# Fitting an antibody to a Streptomyces carrier domain

How can an antibody cover exposed hydrophobic side chains while satisfying the charges beside them? That was the problem posed by a largely helical site on a carrier domain-containing protein from an unclassified Streptomyces. Its leucines and aromatic rings lay among acidic groups and an arginine, which are costly to strip of water unless a polar partner takes its place.

Target sequence: MSVSKQAFTDERAPYDEFMKELWAEVLGVEIDYDRGFLDNGGDSFRAVQIVNRVFEETGKEIDYLDVLEAQSPGALSRLLASAPSGR

Starting antibody variable domains: VH: QVQLKESGPGLVAPSQSLSITCTVSGFDLSIQAAHWVRQPPGKGLEWLGIILDDGLTFYDSALMSRLSISKDNSKSQVFLKMNSLQSTDTAMYYCASLPGYSKVDDDYWGQGTLVTVSA VL: DVLMTQTPLSLPVSLGDQASISCRSSQILSYGNSNVFLEWYLQKPGQSPKLLIYKASNRASGVPDRFSGSGSGTDFTLKISGVEAEDLGVYYCFQNFGISLTFGGGTQLEIK

Predicted complex (target, then binder):
């Protein structure tokens, strides 16, 4: 049995695939994973949609300005990993 | 071909409510956002609010306590309601599809509907 | 809320003149290299508004190249080289950053 990529993924980037899929769904375009939310065609309203979906799926609260300023889906995934739960 | 058309009451008495319907064709409201904008006679444009594809709404901060935007995707209609009308609410009211966030390259506006608030 | 201040309020010109319209925002509207949340609209007499410029400097479809937009940060300019009769009307800047969007007060372009 090989060492699971899932174990490394769970510790390093637990929300990477979630965030990539979420950006694609909300923006309705193919996402360049090396570019930020705005550079992928995002805006403030779509950023609020991201915030709402993140809360629905994870219970965590993030600021839509953090979404707007995110330089990649991965950067936002890492911010989400450290974000507090809304409890 | 995209078209938007507003239908409103024309003349309304003060303190009553305004209801305007925007009928949209050539676009799918389940993937397109819609804006409301008004223009008092002889004055500038005033953004009122937006309804997104998923139904989320945002409003001008000064008017938000009196405004409500809703839609019916199956009828291709967007609705504006404004409570507690005053004479300063007399304006041409437009619905519009604006660029950047509706995933269209161009803007589209209705021809507008005049609402006069007068006793 | 973002305050949008246009100057001048009225701009009388002769046909063929260059016109310049200024828009200043109370908040930075440019983010990174290509993310600029500033548009220009023209409203001709008796008509609905129509987009001229998006992202501060990109002409909308069908807009003649005598229209040019520039600026960044909080200061934006619309220039019209060689004003024609069809250009008369009211010009509005519009910010679309944030969740409360704002038009400028308008600039009326009119013949002397």
């Amino acid at each position: 049995m090989s060492v699971s990529k899932q174990a490394f993924t769970d510790e390093r980037a637990p929300y990477d695939e979630f965030m990539k899929e979420l950006w694609a769904e909300v923006l309705g375009v193919e996402i360049d994973y090396d570019r930020g939310f705005l550079d992928n065609g995002g805006d403030s309203f779509r950023a609020v949609q991201i915030v709402n979906r993140v809360f629905e799926e994870t219970g965590k609260e993030i600021d839509y300005l953090d979404v707007l300023e995110a330089q990649s889906p991965g950067a936002l995934s890492r911010l989400l990993a450290s974000a507090p739960s809304g409890r | 071909q995209v078209q938007l058309k507003e239908s409103g009451p024309g003349l309304v008495a003060p303190s009553q409510s305004l209801s305007i319907t925007c009928t949209v064709s050539g676009f799918d409201l389940s993937i397109q956002a819609a804006h409301w904008v008004r223009q008092p006679p002889g004055k500038g444009l005033e953004w009122l609010g937006i309804i997104l594809d998923d139904g989320l709404t945002f409003y001008d901060s000064a008017l938000m306590s009196r405004l409500s935007i809703s839609k019916d995707n199956s009828k291709s209609q967007v609705f504006l309601k404004m409570n507690s009308l005053q004479s300063t609410d007399t304006a041409m009211y437009y619905c519009a599809s604006l660029p950047g966030y509706s995933k269209v390259d161009d803007d589209y506006w209705g021809q507008g509907t005049l609402v006069t608030v007068s006793a | 809320d973002v305050l949008m201040t246009q100057t001048p309020l009225s701009l009388p010109v002769s046909l063929g003149d260059q016109a310049s319209i200024s828009c200043r925002s109370s908040q930075i509207l440019s983010y990174g290299n290509s993310n600029v949340f500033l548009e220009w609209y023209l409203q001709k007499p008796g008509q609905s508004p129509k987009l001229l410029i998006y992202k501060a400097s990109n002409r909308a479809s069908g807009v003649p190249d005598r229209f040019s937009g520039s600026g960044s940060g909080t200061d934006f300019t619309l220039k019209i080289s060689g004003v024609e009769a069809e250009d008369l009307g009211v010009y509005y800047c519009f910010q679309n950053f944030g969740i409360s969007l704002t038009f400028g007060g308008g600039t009326q372009l009119e013949i002397k």

Antibody residues are marked HC (heavy chain) or LC (light chain), and unmarked residues belong to the target. Numbering is sequential along each chain and follows no antibody scheme. All structures and binding outcomes were computed, and none was checked by experiment.

In the starting model, HC Ile50, HC Leu52, HC Phe58, LC Ile99 and LC Leu101 surrounded Phe45, while HC Asp53 formed a salt bridge with Arg46. Each trial altered the running best and was compared with it.

## Trial 1: LC G32S + N35G + N96T

Together, LC G32S + N35G + N96T gave a predicted gain and became the running best. In the CDR-L1 loop, LC Gly35 gave up the asparagine's contact with Leu38 and hydrogen bond to Asp39. However, LC Ser32 and the LC Ser34 backbone now bonded to Asp39, perhaps serving its carboxylate better. HC Tyr101 also settled against Arg46, while LC position 96 remained without a steady contact.

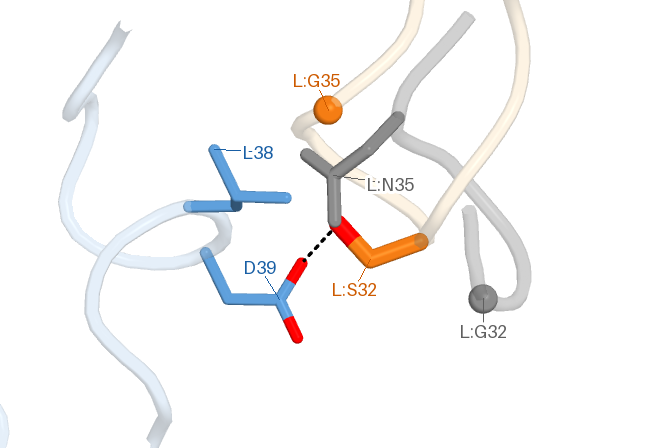
LC N35G and G32S are shown with Leu38 and Asp39, with old side chains gray, new ones orange and target residues blue. Each close-up shows one of several predicted models, with close polar atoms joined by dashes; the discussion ignores those that don't recur across predictions.

## Trial 2: HC D54N + Y101G

Computed binding went up with HC D54N + Y101G, and both changes were carried forward. In CDR-H2, HC Asn54 still hydrogen-bonded to Gln49. In CDR-H3, HC Gly101 lost the tyrosine's side-chain contacts with Arg46 and Gln49 but kept its backbone bond to Arg46. Removing the ring may have let the loops settle differently: HC Leu52 moved from Gln49 to Arg46, HC Leu56 reached Gln49, and LC Tyr31 met Leu65.

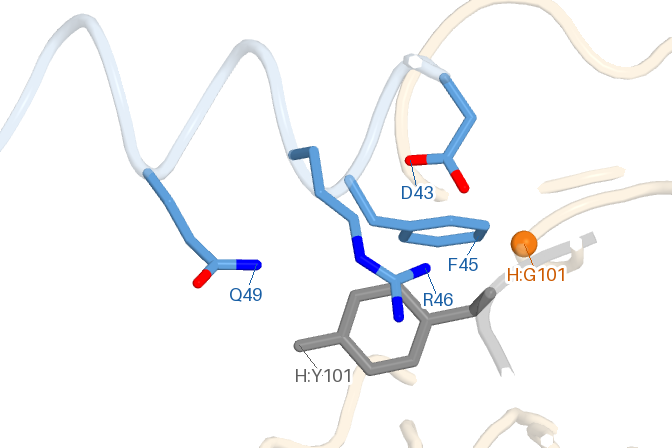
HC Y101G is shown with Asp43, Phe45, Arg46 and Gln49.

## Trial 3: HC D53R + LC Y31L

The pair HC D53R + LC Y31L was predicted to be strongly deleterious. HC Asp53 had paired with Arg46, and LC Tyr31 had rested against Leu65 and Glu69. The variant could not be placed reliably on the target, so repulsion between the arginines was only a plausible explanation.

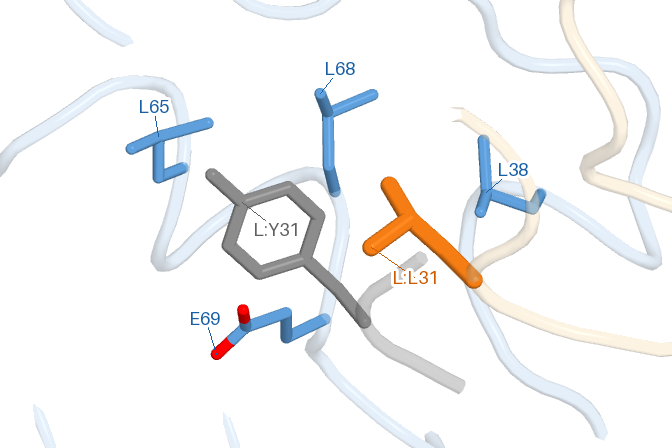
LC Y31L is shown with Leu38, Leu65, Leu68 and Glu69.

## Trial 4: HC P99A + S102G

In CDR-H3, HC P99A + S102G produced a predicted loss. Neither original residue had engaged the target much. HC Gly102 gained a main-chain hydrogen bond with the Leu38 backbone, but HC Gly101 released Arg46 and LC Phe97 left Leu68. Removing proline and adding glycine both free a backbone, which may have unsettled this loop.

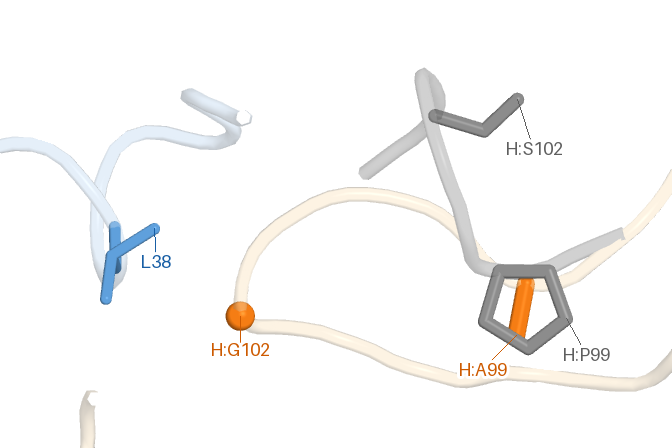
HC S102G and P99A are shown with Leu38, with the old binder laid onto the new pose.

## Trial 5: LC Y31E + F37I + I99L

Computed binding went down with LC Y31E + F37I + I99L. LC Leu99 in CDR-L3 extended its reach beyond Phe45 to Ser44, Val48 and Tyr64, while LC Ile37 exchanged Leu38 for Asp43. LC Glu31 lost the tyrosine's hold on Leu65 and Glu69, possibly through repulsion between acids. Broader contact at one position did not rescue the combination.

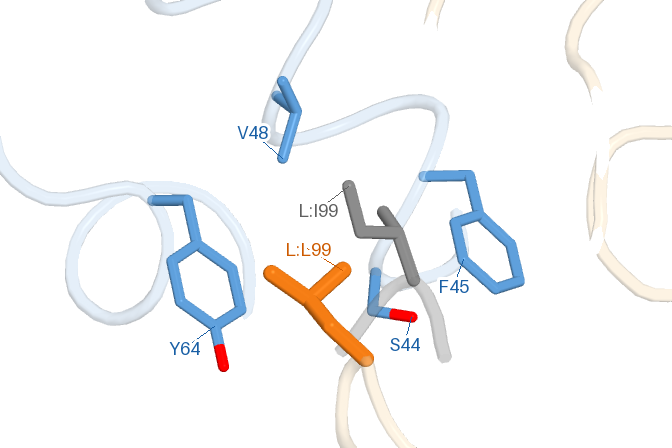
LC I99L is shown with Ser44, Phe45, Val48 and Tyr64.

## Trial 6: HC L52T + LC L101K

The combination HC L52T + LC L101K was predicted to be neutral and was not kept. Both leucines had touched Phe45. With polar replacements the antibody sat differently, with HC Thr52 against Glu69 and LC Lys101 lacking a steady partner. The similar outcome therefore said little about whether the original arrangement could spare the leucines.

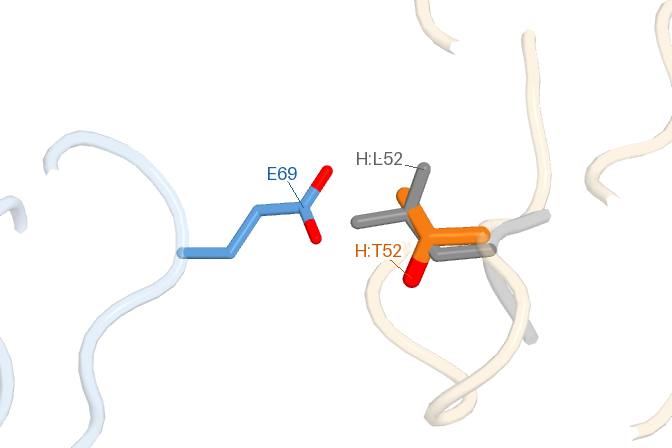
HC L52T is shown with Glu69, with the old binder laid onto the new pose.

## Trial 7: HC G101Y + LC G98P

A large predicted loss followed HC G101Y + LC G98P. Both glycines had made backbone hydrogen bonds, HC Gly101 to Arg46 and LC Gly98 to Ser44. Tyrosine adds bulk, while proline restricts the backbone and lacks an amide hydrogen. Either might have interfered, but no trustworthy model of the complex emerged.

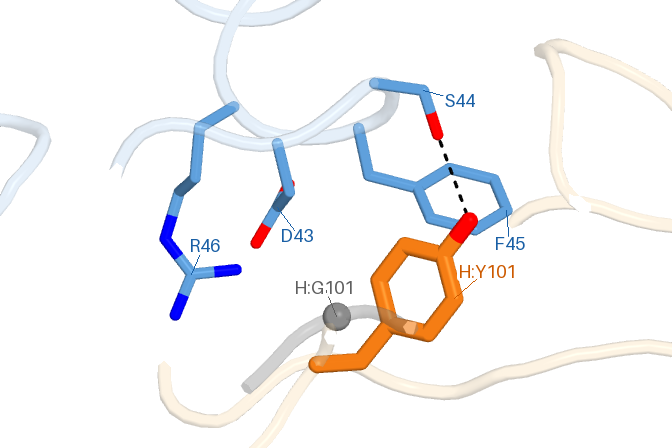
HC G101Y is shown with Asp43, Ser44, Phe45 and Arg46.

## Trial 8: HC G101T + LC Y31W

Computed binding fell sharply with HC G101T + LC Y31W. LC Trp31 preserved the tyrosine's contacts with Leu65 and Glu69. HC Thr101 lay against Asp43 and Phe45 instead of bonding to Arg46, the antibody shifted, and HC Asn54 lost its bond to Gln49. This suggested trouble from the branched threonine, although it was not tested alone.

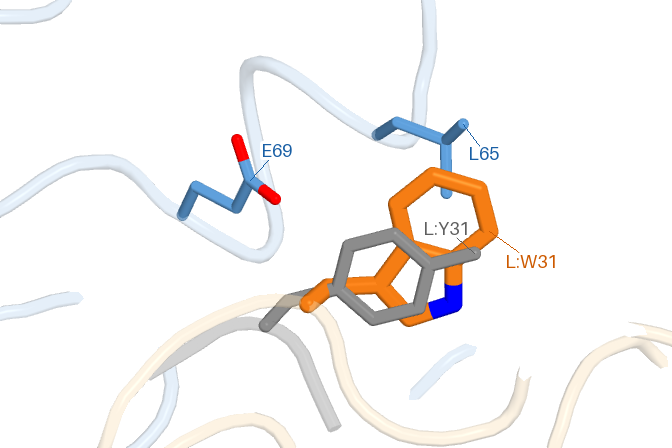
LC Y31W is shown with Leu65 and Glu69.

## Trial 9: HC L52F + G101R

Introducing HC L52F + G101R was predicted to be highly deleterious. HC Leu52 had fitted against Phe45 and Arg46, and HC Gly101 had bonded to that same arginine. Crowding and added positive charge were possible causes, but the variant's placement was too uncertain to tell.

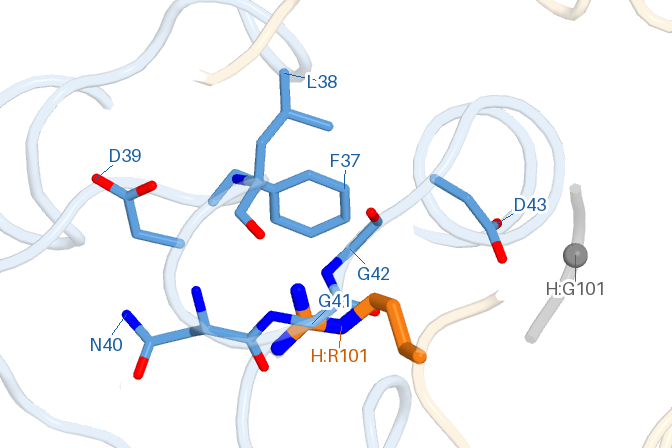
HC G101R is shown with the target stretch from Phe37 to Asp43, with the variant laid onto the earlier design's pose.

## Trial 10: LC F37L + T96P

The changes LC F37L + T96P brought a large predicted loss. LC Leu37 still met Leu38, and LC Pro96 only grazed Ser44, as threonine had. LC Tyr31 lost Leu65, but the contacts hardly explained so large a drop. Proline may have strained CDR-L3, or the aromatic ring may have supported CDR-L1.

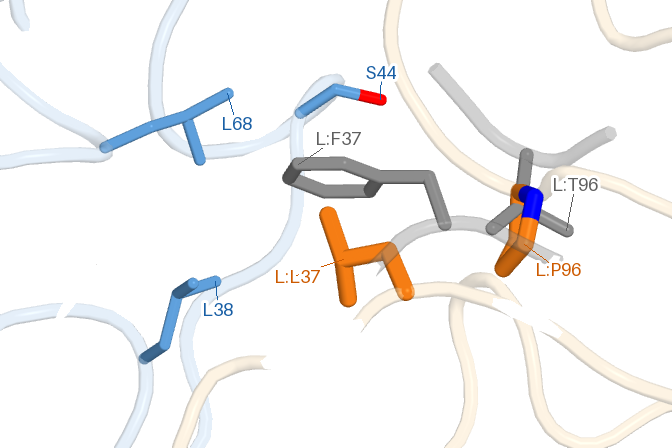
LC F37L and T96P are shown with Leu38, Ser44 and Leu68.

## Trial 11: HC G101P + LC F97W + LC L101V

Together, HC G101P + LC F97W + LC L101V were predicted to be deleterious. HC Pro101, unable to donate a backbone hydrogen bond, touched Asp43 and no longer bonded to Arg46. LC Trp97 retained Leu68 but lost Tyr64 and Leu65 despite its larger ring system. LC Val101 stayed against Phae45.

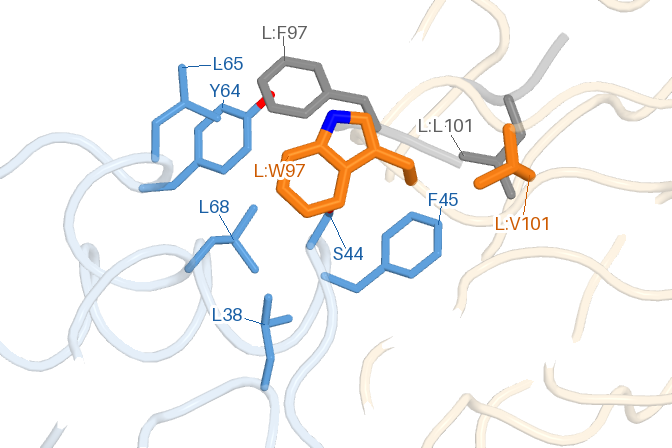
LC F97W and L101V are shown with Leu38, Ser44, Phe45, Tyr64, Leu65 and Leu68.

## Trial 12: HC G101L + LC T96S

With HC G101L + LC T96S, computed binding went down. LC Ser96 remained at the fringe of Ser44. HC Leu101 traded the backbone bond to Arg46 for contact with Asp43 and Phe45, much as threonine had. The pattern suggested that side-chain packing here was a poor substitute for glycine's fit.

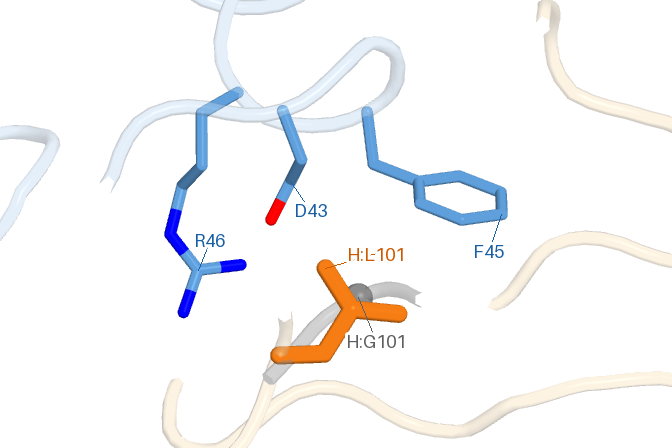
HC G101L is shown with Asp43, Phe45 and Arg46.

## Trial 13: HC D53N + N54H

In CDR-H2, HC D53N + N54H gave a predicted loss. HC Asn53 hydrogen-bonded to Arg46 but lacked the charge for a salt bridge, and HC His54 only brushed Gln49. HC Leu56 and LC Tyr31 also lost their contacts. Since asparagine nearly matches aspartate in shape, charge probably mattered, though the histidine could also have contributed.

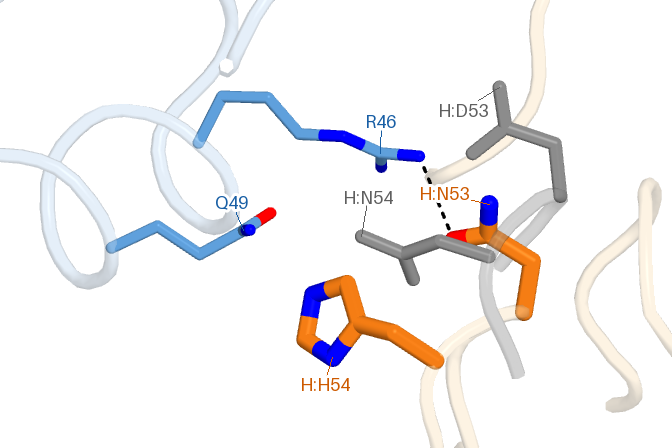
HC D53N and N54H are shown with Arg46 and Gln49.

## Trial 14: LC Y31R + F97L

The pair LC Y31R + F97L was predicted to be beneficial and joined the running best. LC Arg31 lay along Glu69 and formed a salt bridge with it, offering a complementary charge that tyrosine lacked. LC Leu97 gave up the ring's contacts with Tyr64, Leu65 and Leu68, but its backbone bonded to Ser44. The polar gains may have outweighed the lost packing.

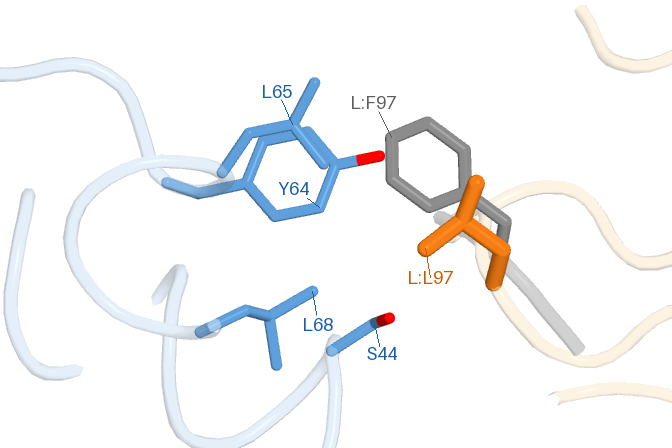
LC F97L is shown with Ser44, Tyr64, Leu65 and Leu68.

## Trial 15: HC K103R + LC F37G

Computed binding declined with HC K103R + LC F37G. HC Arg103 kept the lysine's hydrogen bond to the Leu27 backbone and added packing against Leu27 and Val29, but brought its charge close to Arg46. LC Gly37 lost the ring's contacts with Leu38 and Leu68. Repulsion, lost hydrophobic cover or both could have been responsible.

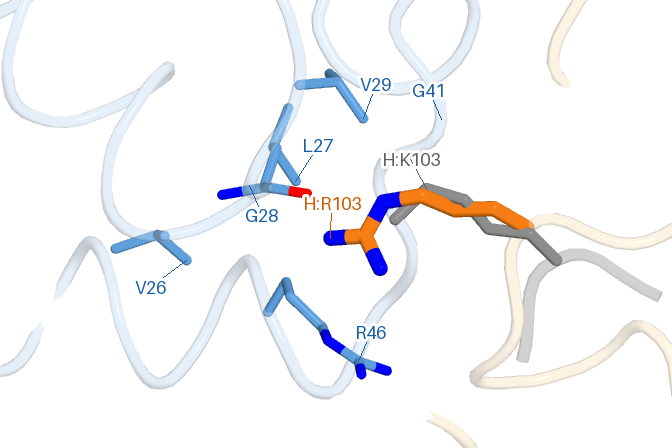
HC K103R is shown with Val26, Leu27, Gly28, Val29, Gly41 and Arg46.

## Trial 16: LC G35H + I99P

A predicted gain followed LC G35H + I99P, and both were kept. Where glycine had scarcely reached the target, LC His35 leaned on Leu38 and hydrogen-bonded to Asp39. LC Pro99 exchanged Ser44 and Phe45 for Val48 and Tyr64. Nearby, LC Leu97 reached Leu65 and the LC Gly98 backbone bonded to Tyr64, suggesting that proline here supported a useful loop shape.

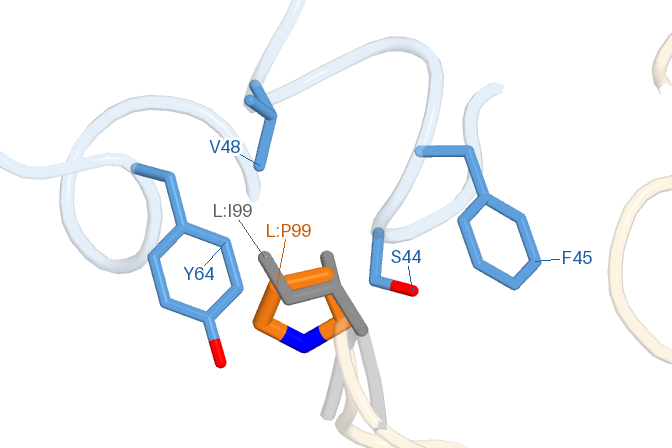
LC I99P is shown with Ser44, Phe45, Val48 and Tyr64.

## Trial 17: HC D53R + LC R31L

The combination HC D53R + LC R31L was predicted to be strongly deleterious. HC Arg53 put a positive charge beside Arg46, where aspartate had paired with it. LC Leu31 touched Leu68 and Glu69 but could not pair with the acid. Losing salt bridges on both chains probably accounted for much of the drop.

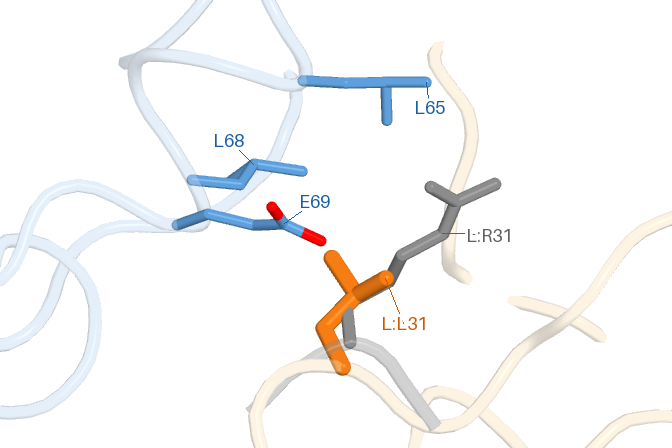
LC R31L is shown with Leu65, Leu68 and Glu69.

## Trial 18: HC D53R + L56F

Computed binding went down steeply with HC D53R + L56F. HC Phe56 rested on Gln49 just as leucine had, while HC Arg53 again faced Arg46. Every trial containing this charge reversal gave a large predicted loss, making it the likeliest cause.

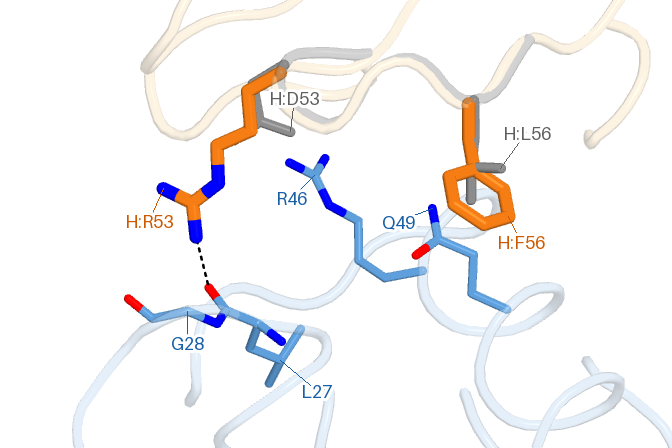
HC D53R and L56F are shown with Leu27, Gly28, Arg46 and Gln49.

## The final design

The overall best came from trial 16 and carried HC D54N + Y101G with LC Y31R + G32S + N35H + N96T + F97L + I99P. Its interface was modelled with confidence, and it showed a large predicted gain over the start.

Final sequences: VH: QVQLKESGPGLVAPSQSLSITCTVSGFDLSIQAAHWVRQPPGKGLEWLGIILDNGLTFYDSALMSRLSISKDNSKSQVFLKMNSLQSTDTAMYYCASLPGGSKVDDDYWGQGTLVTVSA VL: DVLMTQTPLSLPVSLGDQASISCRSSQILSRSNSHVFLEWYLQKPGQSPKLLIYKASNRASGVPDRFSGSGSGTDFTLKISGVEAEDLGVYYCFQTLGPSLTFGGGTQLEIK

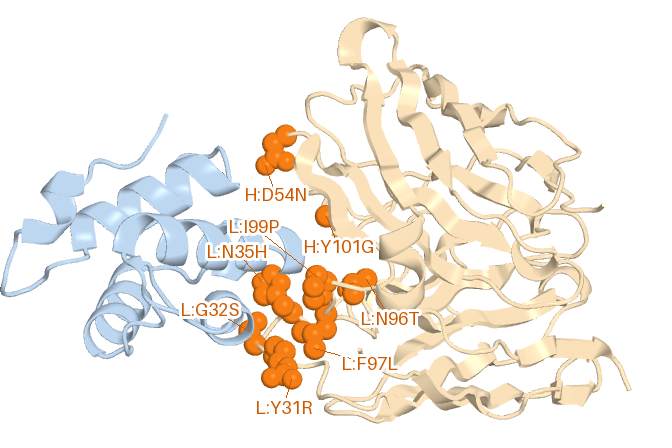
The final complex is shown with the target pale blue, the binder pale orange and side chains that differ from the start as orange spheres.

## What this target wants from a binder

The predictions favored a hydrophobic center flanked by complementary charges. HC Ile50, HC Leu52, HC Phe58 and LC Leu101 enclosed Phe45, LC Phe37 covered Leu38 and Leu68, and LC Pro99 met Val48 and Tyr64. The preferred charges were an acid at HC position 53 for Arg46 and an arginine at LC position 31 for Glu69.

Hydrogen bonds completed the fit: HC Asn54 to Gln49, LC His35 to Asp39, and HC Lys103 to the Leu27 backbone. The antibody's main chain also took part, with HC Gly101 reaching Arg46, LC Leu97 reaching Ser44 and Tyr64, and LC Gly98 reaching Tyr64.

The predictions disfavored designs that brought positive charge close to Arg46, replaced glycine at HC position 101, removed the ring of LC Phe37, or put proline at LC position 96 or 98. Because the changes always came in groups, each single-position preference remained an inference.